# Side-chain preferences of a minibinder against methyltransferase type 11

The target was methyltransferase type 11.

Target sequence: MPYNVIEFESEEYPEFQTKGFAAKYIFPFAEEVLKGKGLDIGCSKKEWSFPGSMPIDLIFDDEWHAMNLPDEKFDYIFSSHCLEHLNDWVRVLDYWSTKIKTNGVLFLYLPHYSQKYWRPWNNNKHVNILTPEILRDYLKANNWNKILISGKDLYNSFAVCAEKGHYD

Starting minibinder sequence: MEEEIYAIVGDKEKAKKILKIFRRAFRSLVVNSITEITKEVKEETKEKLKKAIREEVGIKDEKKLDELGDLFFYSFSLGPSN

Predicted starting complex, target first:
């Protein structure tokens, strides 16, 4: 076996994904679209953050967190396996949007709802059910362009990438 | 992802080259503002990936080329069952 798995309700999940550094697997692709000055929100450890980003996490910083970001606009926000832990994800994304420059990029990497292990009633850290469809609807309704949203990948996660529109 | 590619091709330098091709394909999807990966987009992208790998890396084993194309889409599939 190339890696250990966890079985839950007849589905297999990579054990390493349950240990918190899921972002590593999407970094090669995020690097193609994330340029300039940006944030990595919810990275858990500074050394796990997207290369060149400003790492933001309550675990290691009393000042900055998902709902209290530096007072400036950034070229991007990257966030992996964070938004599903936050109440009122719409309010969170609205706030993050205020910190992204026009034509700046929002890049999210999230657990896929279709996998039973990550559903809120099976994982007490997950308070939201975030699907590709509901995020696509949010982005379309809130002036985002160049929207790319994947389905479930080999790591039972999906990627969201969008460029902030001119109109705010 | 490089490790998964290496498992298919058995050559570290070829795996690095293939990862670069994967990254280029991903950027193309973003630049073209693809909001949904249709069956047609998936088929076209897979054939472009296999062609690029064949020509730029020199892999001619069609089974391996098919596996590599599928690996890319396991990362970004909007497939009907998943």
């Amino acid at each position: 076996m190339p890696y250990n798995v966890i079985e839950f309700e007849s589905e297999e999940y990579p054990e390493f994904q349950t240990k918190g550094f899921a972002a590593k697997y999407i970094f090669p692709f995020a690097e193609e679209v994330l340029k300039g000055k940006g944030l990595d929100i919810g990275c858990s450890k500074k050394e796990w953050s997207f290369p060149g980003s400003m790492p933001i996490d309550l675990i290691f910083d009393d000042e900055w967190h998902a709902m209290n970001l530096p007072d400036e606009k950034f070229d991007y926000i990257f966030s992996s396996h964070c938004l599903e832990h936050l109440n009122d994800w719409v309010r969170v994304l609205d706030y993050w949007s205020t910190k992204i420059k026009t034509n700046g990029v929002l890049f999210l990497y999230l657990p896929h709802y279709s996998q039973k292990y990550w559903r809120p009633w099976n994982n007490n850290k997950h308070v939201n059910i975030l699907t590709p469809e509901i995020l696509r609807d949010y982005l379309k309704a809130n002036n985002w362009n160049k929207i790319l949203i994947s389905g479930k990948d080999l790591y039972n996660s999906f990627a969201v990438c969008a460029e902030k529109g001119h109109y705010d | 992802m490089e490790e998964e590619i290496y498992a298919i091709v058995g050559d570290k330098e070829k795996a690095k080259k293939i990862l670069k091709i994967f990254r280029r394909a991903f950027r193309s999807l973003v630049v073209n503002s693809i909001t949904e990966i249709t069956k047609e987009v998936k088929e076209e992208t897979k054939e472009k990936l296999k062609k690029a790998i064949r020509e730029e890396v020199g892999i001619k084993d069609e089974k391996k080329l098919d596996e590599l194309g599928d690996l890319f889409f396991y990362s970004f599939s909007l497939g009907p069952s998943n």

All structures were generated computationally, and every effect on binding was predicted from the modelled interfaces rather than measured.

## The loop after helix 2 and the end of helix 4

The first mutant carried methionine in place of Ile34, a binder loop residue that only grazed the target's Ile147 and Leu148. Predicted binding was essentially unchanged, and the starting design remained the current lead. Met34 made no lasting contact with the target, which suggested that this position contributed little to the interface.

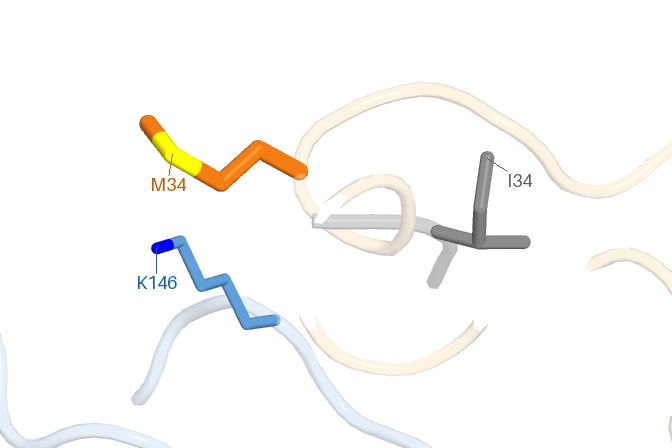
Methionine in place of Ile34 near target Lys146, with the old binder superimposed on the new pose (old side chain gray, new side chain orange, target residues blue). Each close-up shows one of several predicted models, with close polar atoms joined by dashes; the text goes by what most predictions agree on, which may be fewer bonds.

The next mutant combined lysine in place of Leu29 with tyrosine in place of Phe76. Leu29, on binder helix 2, had brushed target Leu148, while Phe76, on helix 4, had rested against target Phe29 and Ser150. The pair was predicted to impair binding and was set aside. No reliable bound arrangement emerged. A charge or a hydroxyl may have been costly to bury near nonpolar side chains, but the two effects could not be separated.

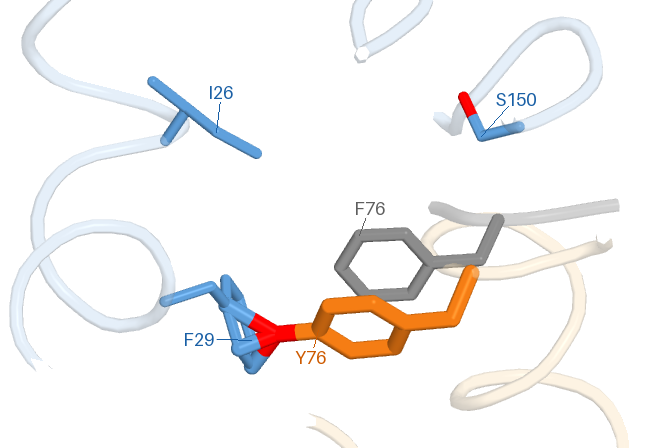
Tyrosine in place of Phe76, beside target Ile26, Phe29 and Ser150.

Leucine in place of Phe76 was then tested alone, altering the same contact with target Phe29 and Ser150. The result was a large predicted gain, and this mutant became the current lead. Leu76 lay against target Tyr25 and Phe29, and Tyr25 also gained a contact with binder Met1 and a hydrogen bond from the backbone of binder Ser75. The smaller, still hydrophobic side chain probably let the binder settle more closely against this target helix.

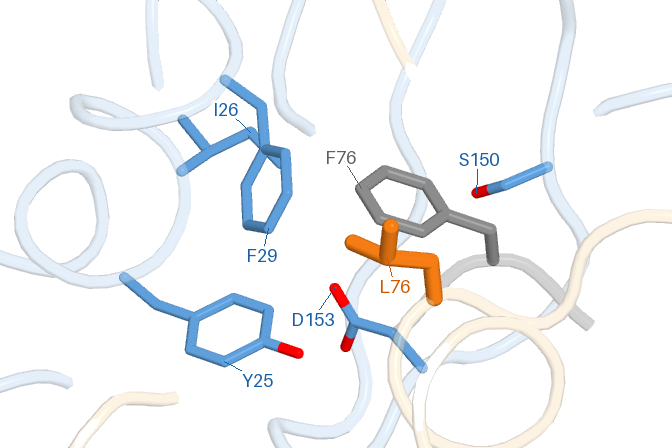
Leucine in place of Phe76, among target Tyr25, Ile26, Phe29, Ser150 and Asp153.

On that background, lysine in place of Arg27 was paired with asparagine in place of Leu78. Arg27, on helix 2, had leaned on target Glu32 and hydrogen-bonded to its backbone, and Leu78, in the binder's terminal loop, had touched target Ser150. These mutations were expected to hurt, and neither was kept. Lys27 scarcely reached Glu32, and Asn78 only skimmed target Gly151. Lysine thus preserved the charge without the hydrogen bond, although the loss of leucine packing could equally have been responsible.

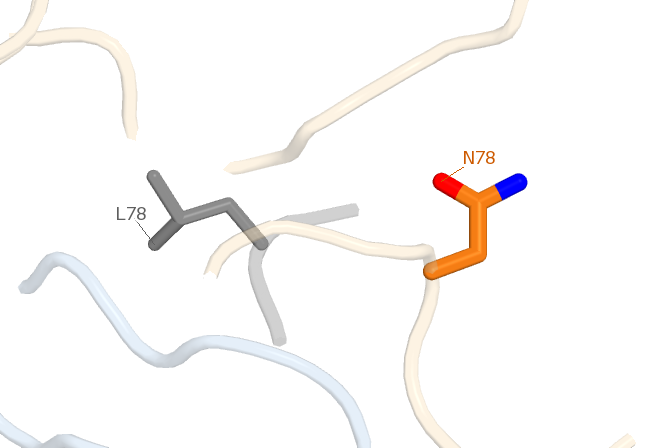
Asparagine in place of Leu78, with the old binder superimposed on the new pose and no target residue near enough to be drawn.

Another mutant had methionine in place of Arg27 and phenylalanine in place of Leu76, changing the residues that met target Glu32 and target Tyr25 and Phe29, respectively. It was expected to reduce affinity sharply, so the current lead stood. The complex could not be modelled with confidence. Reversing the favorable leucine mutation was a plausible cause, leaving the contribution of methionine unknown.

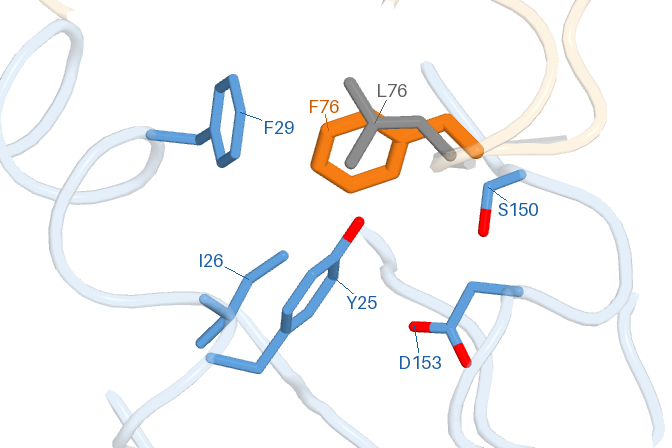
Phenylalanine in place of Leu76, with target Tyr25, Ile26, Phe29, Ser150 and Asp153.

## The middle of helix 2

Tryptophan in place of Phe26 enlarged a binder side chain that sat among the target's hydrophobic Phe29, Val33 and Phe107. A large predicted loss followed, and the current lead kept its phenylalanine. With no dependable pose, there were no contacts to explain the result. The larger ring was apparently hard to accommodate in this particular sequence.

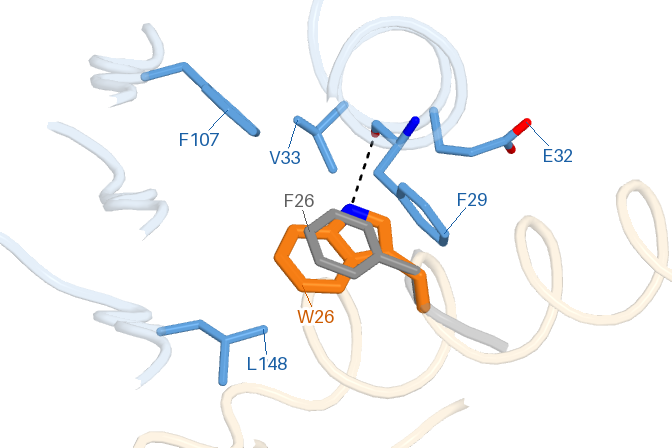
Tryptophan in place of Phe26, near target Phe29, Glu32, Val33, Phe107 and Leu148.

One helical turn away, alanine was introduced in place of Arg23. The arginine had formed salt bridges with target Glu31 and Glu32, hydrogen-bonded to the backbone of target Pro28, and lain across Pro28, Phe29 and Glu32. The mutation was predicted to improve binding and entered the current lead. Ala23 still touched Phe29 and Glu32, while binder Leu19 reached Pro28 and binder Leu76 formed a main-chain hydrogen bond with target Gly151. Exposed salt bridges often contribute little net stability, and removing the long side chain may have allowed a better overall fit.

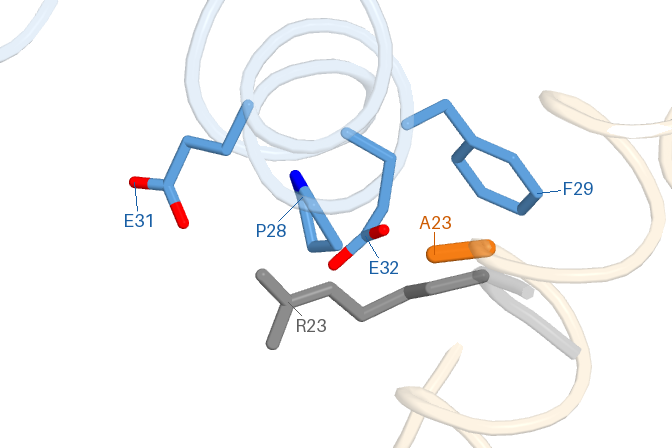
Alanine in place of Arg23, facing target Pro28, Phe29, Glu31 and Glu32.

With Ala23 present, tryptophan was again put in place of Phe26, which now contacted target Phe29, Val33, Phe107 and Leu148. This time it was expected to enhance affinity, and it was carried forward. Trp26 retained Phe29 and Leu148 and extended to target Ser150 and the strand residues Ala159 and Cys161. Binder Leu29 also closed onto Leu148. Because the two tryptophan mutants differed only at position 23, the effect of the ring depended on that neighbor. Alanine presumably gave the helix freedom to seat the larger side chain.

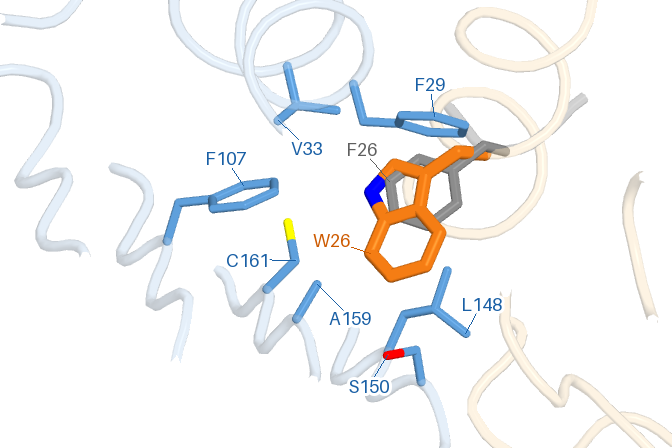
Tryptophan in place of Phe26, surrounded by target Phe29, Val33, Phe107, Leu148, Ser150, Ala159 and Cys161.

## Backbone contacts along the target loop

Alanine in place of Ser75 was next combined with asparagine in place of Ser77. Ser75, on helix 4, had touched target Leu154 and shared a main-chain hydrogen bond with it. Ser77, just beyond the helix, had contacted target Gly151 and hydrogen-bonded to the backbone of Lys152. Together the mutations were predicted to boost binding, and both joined the current lead. The earlier contacts persisted, and Asn77 added a main-chain hydrogen bond with Gly151. Elsewhere, binder Glu4 bonded to target Tyr155, and the backbone of binder Met1 switched from Tyr155 to target Tyr3. Alanine's preference for helices and asparagine's tolerance of turns may have steadied this segment, though neither mutation was tested alone.

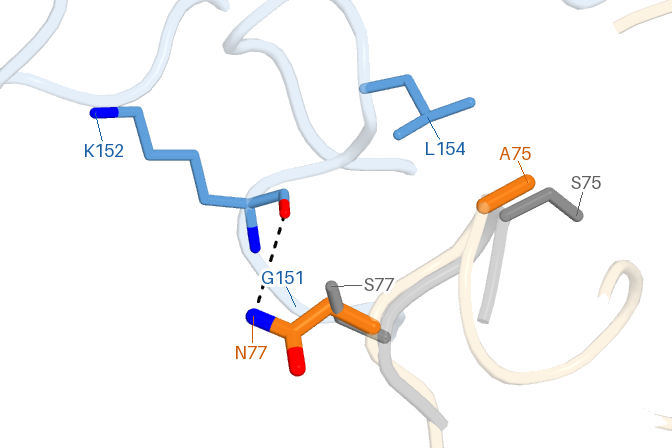
Asparagine in place of Ser77 and alanine in place of Ser75, alongside target Gly151, Lys152 and Leu154.

## The pocket between the target's helix and strands

Phenylalanine was then put in place of Trp26, whose ring spanned target Phe29, Leu148, Ser150, Ala159 and Cys161. This was predicted to diminish binding greatly, and tryptophan was retained. Phe26 returned to target Val33 and Phe107 while keeping Phe29 and Leu148, but it no longer reached Ser150, Ala159 or Cys161. Filling that side of the pocket therefore seemed to be the advantage of tryptophan.

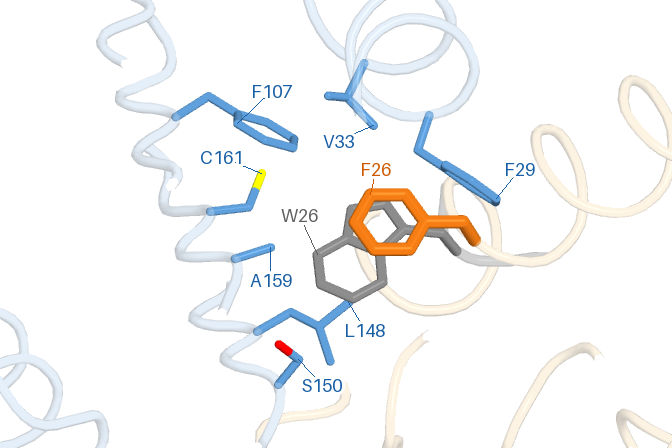
Phenylalanine in place of Trp26, amid target Phe29, Val33, Phe107, Leu148, Ser150, Ala159 and Cys161.

Glutamate in place of Trp26 altered the same contacts, from target Phe29 across to Cys161. It was expected to hurt severely and was not adopted. No trustworthy pose was obtained, but a short, charged side chain would probably leave this largely nonpolar pocket underfilled and pay heavily for shedding water.

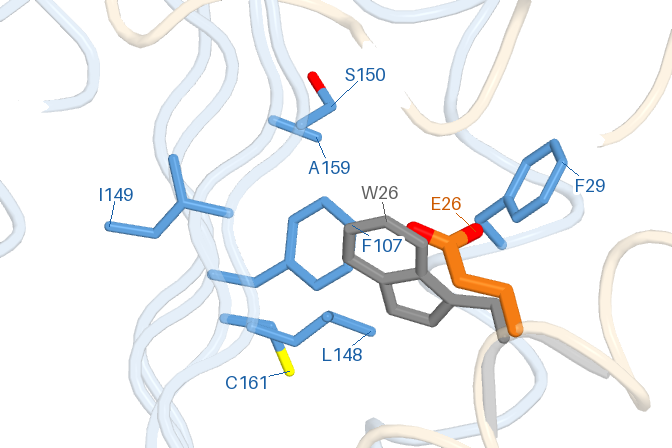
Glutamate in place of Trp26, superimposed on the earlier design's pose, with target Phe29, Phe107, Leu148, Ile149, Ser150, Ala159 and Cys161.

## The rim of the pocket and the target's amino terminus

The following mutant carried lysine in place of Glu2 and arginine in place of Ala23. Glu2, on binder helix 1, had touched target Pro2, and Ala23 had sat against target Phe29 and Glu32. The predicted loss was large, leaving the current lead unchanged. Lys2 had no stable partner, and binder Met1 and Glu3 lost their contacts with target Tyr3, although Arg23 recovered its salt bridges. This agreed with a poor match between Arg23 and Trp26, but the charge reversal at position 2 may have contributed.

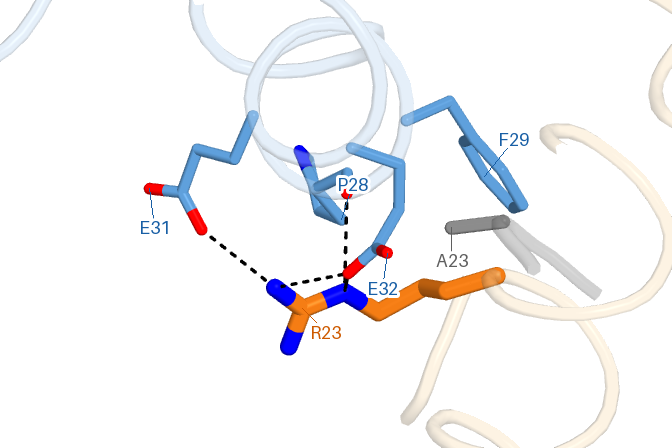
Arginine in place of Ala23, opposite target Pro28, Phe29, Glu31 and Glu32.

Tyrosine in place of Leu19 changed a helix 2 residue that rested on target Pro28. The mutation was expected to reduce affinity and was dropped. Tyr19 kept Pro28, added target Phe29 and hydrogen-bonded to the backbone of target Tyr25, so the contacts alone did not account for the outcome.

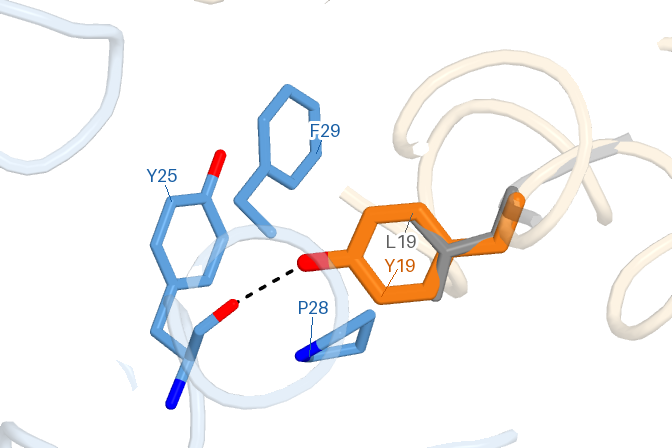
Tyrosine in place of Leu19, next to target Tyr25, Pro28 and Phe29.

Leucine in place of Tyr6 was tested together with phenylalanine in place of Leu78. Tyr6, on helix 1, had covered the target's Met1 and Pro2, while Leu78 had met target Ser150. The combination was predicted to impair binding, and the current lead was kept. Phe78 simply maintained the Ser150 contact, whereas Leu6 had no persistent contact and binder Met1 and Glu3 parted from target Tyr3. Loosening around the target's amino terminus was one possible cause, although the mutations were not separated.

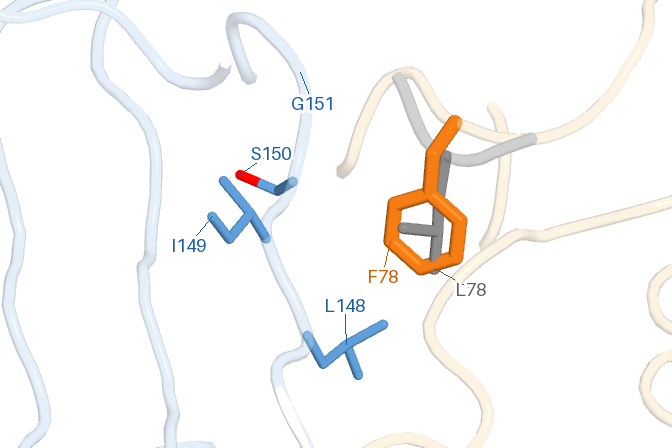
Phenylalanine in place of Leu78, beside target Leu148, Ile149, Ser150 and Gly151.

Tyrosine in place of Ala23 put an aromatic ring where a methyl group had met target Phe29 and Glu32. Binding was predicted to diminish markedly, so alanine stayed. Tyr23 touched both residues and also target Pro28, but binder Met1 lost its contacts with target Tyr3 and Tyr25. As with arginine, bulk here appeared to shift the binder at the expense of interactions elsewhere.

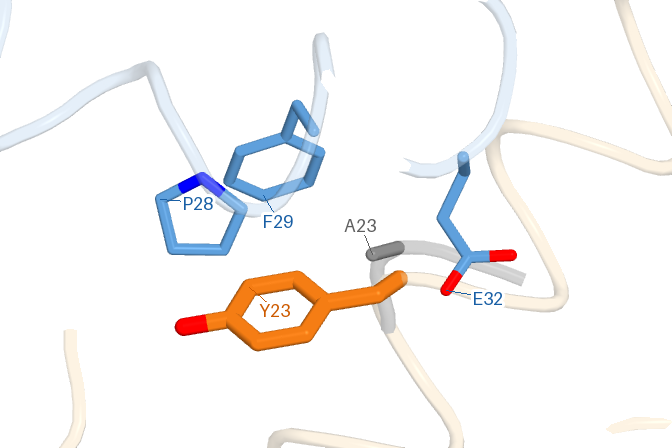
Tyrosine in place of Ala23, against target Pro28, Phe29 and Glu32.

Arginine in place of Lys12 was combined with phenylalanine in place of Arg27, both on helix 2. Lys12 had touched the target's Met1, and Arg27 had lain along target Glu32 and Val33 while hydrogen-bonding to the Glu32 backbone. This mutant gave a large predicted loss and was discarded. Arg12 made only glancing contact with target Met1 and Pro2. Phe27 preserved the packing but could not donate the hydrogen bond, a plausible but unisolated cause of the loss.

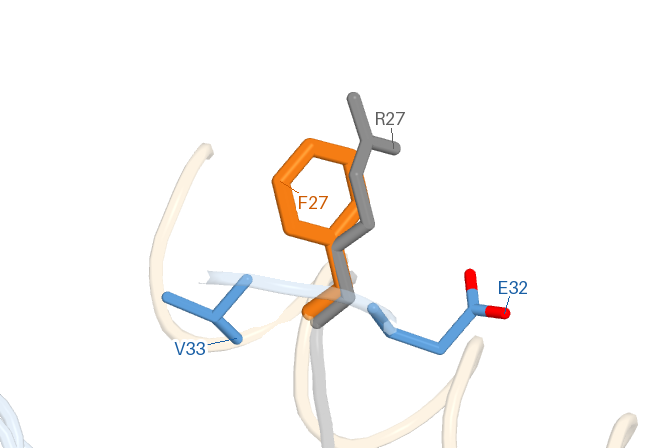
Phenylalanine in place of Arg27, near target Glu32 and Val33.

## The interface as a whole

The best design carried Ala23, Trp26, Ala75, Leu76 and Asn77. Its interface was modelled with confidence, and it represented a large predicted gain over the starting design.

Final sequence: MEEEIYAIVGDKEKAKKILKIFARAWRSLVVNSITEITKEVKEETKEKLKKAIREEVGIKDEKKLDELGDLFFYALNLGPSN

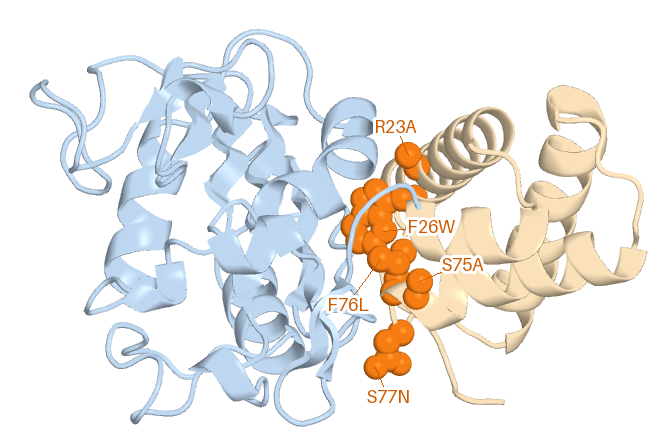
The whole final complex, with the target pale blue, the binder pale orange and the side chains that differ from the start shown as orange spheres.

The predictions favored a closely fitted hydrophobic center around target Phe29. On the binder, this meant a small alanine at position 23, leucine rather than an aromatic ring at 76, and tryptophan at 26 reaching toward target Ala159 and Cys161. Tryptophan was expected to help only when alanine accompanied it. Beside this center, binder residues 75 to 77 formed backbone hydrogen bonds with the target loop from Gly151 to Leu154, with Ala75 and Asn77 favored as a pair.

At the rim, the predictions favored keeping binder Leu19 against target Pro28. They also supported binder Arg27 as a donor to the target's Glu32 backbone, Leu78 against target Ser150, and Glu2, Tyr6 and Lys12 along the target's amino terminus, although that evidence came only from paired mutations. The changes to avoid were bulk at position 23, a negative charge at 26, and aromatic replacements for the leucines at 19 and 76. Additional salt bridges or hydrogen bonds did not by themselves ensure better predicted binding.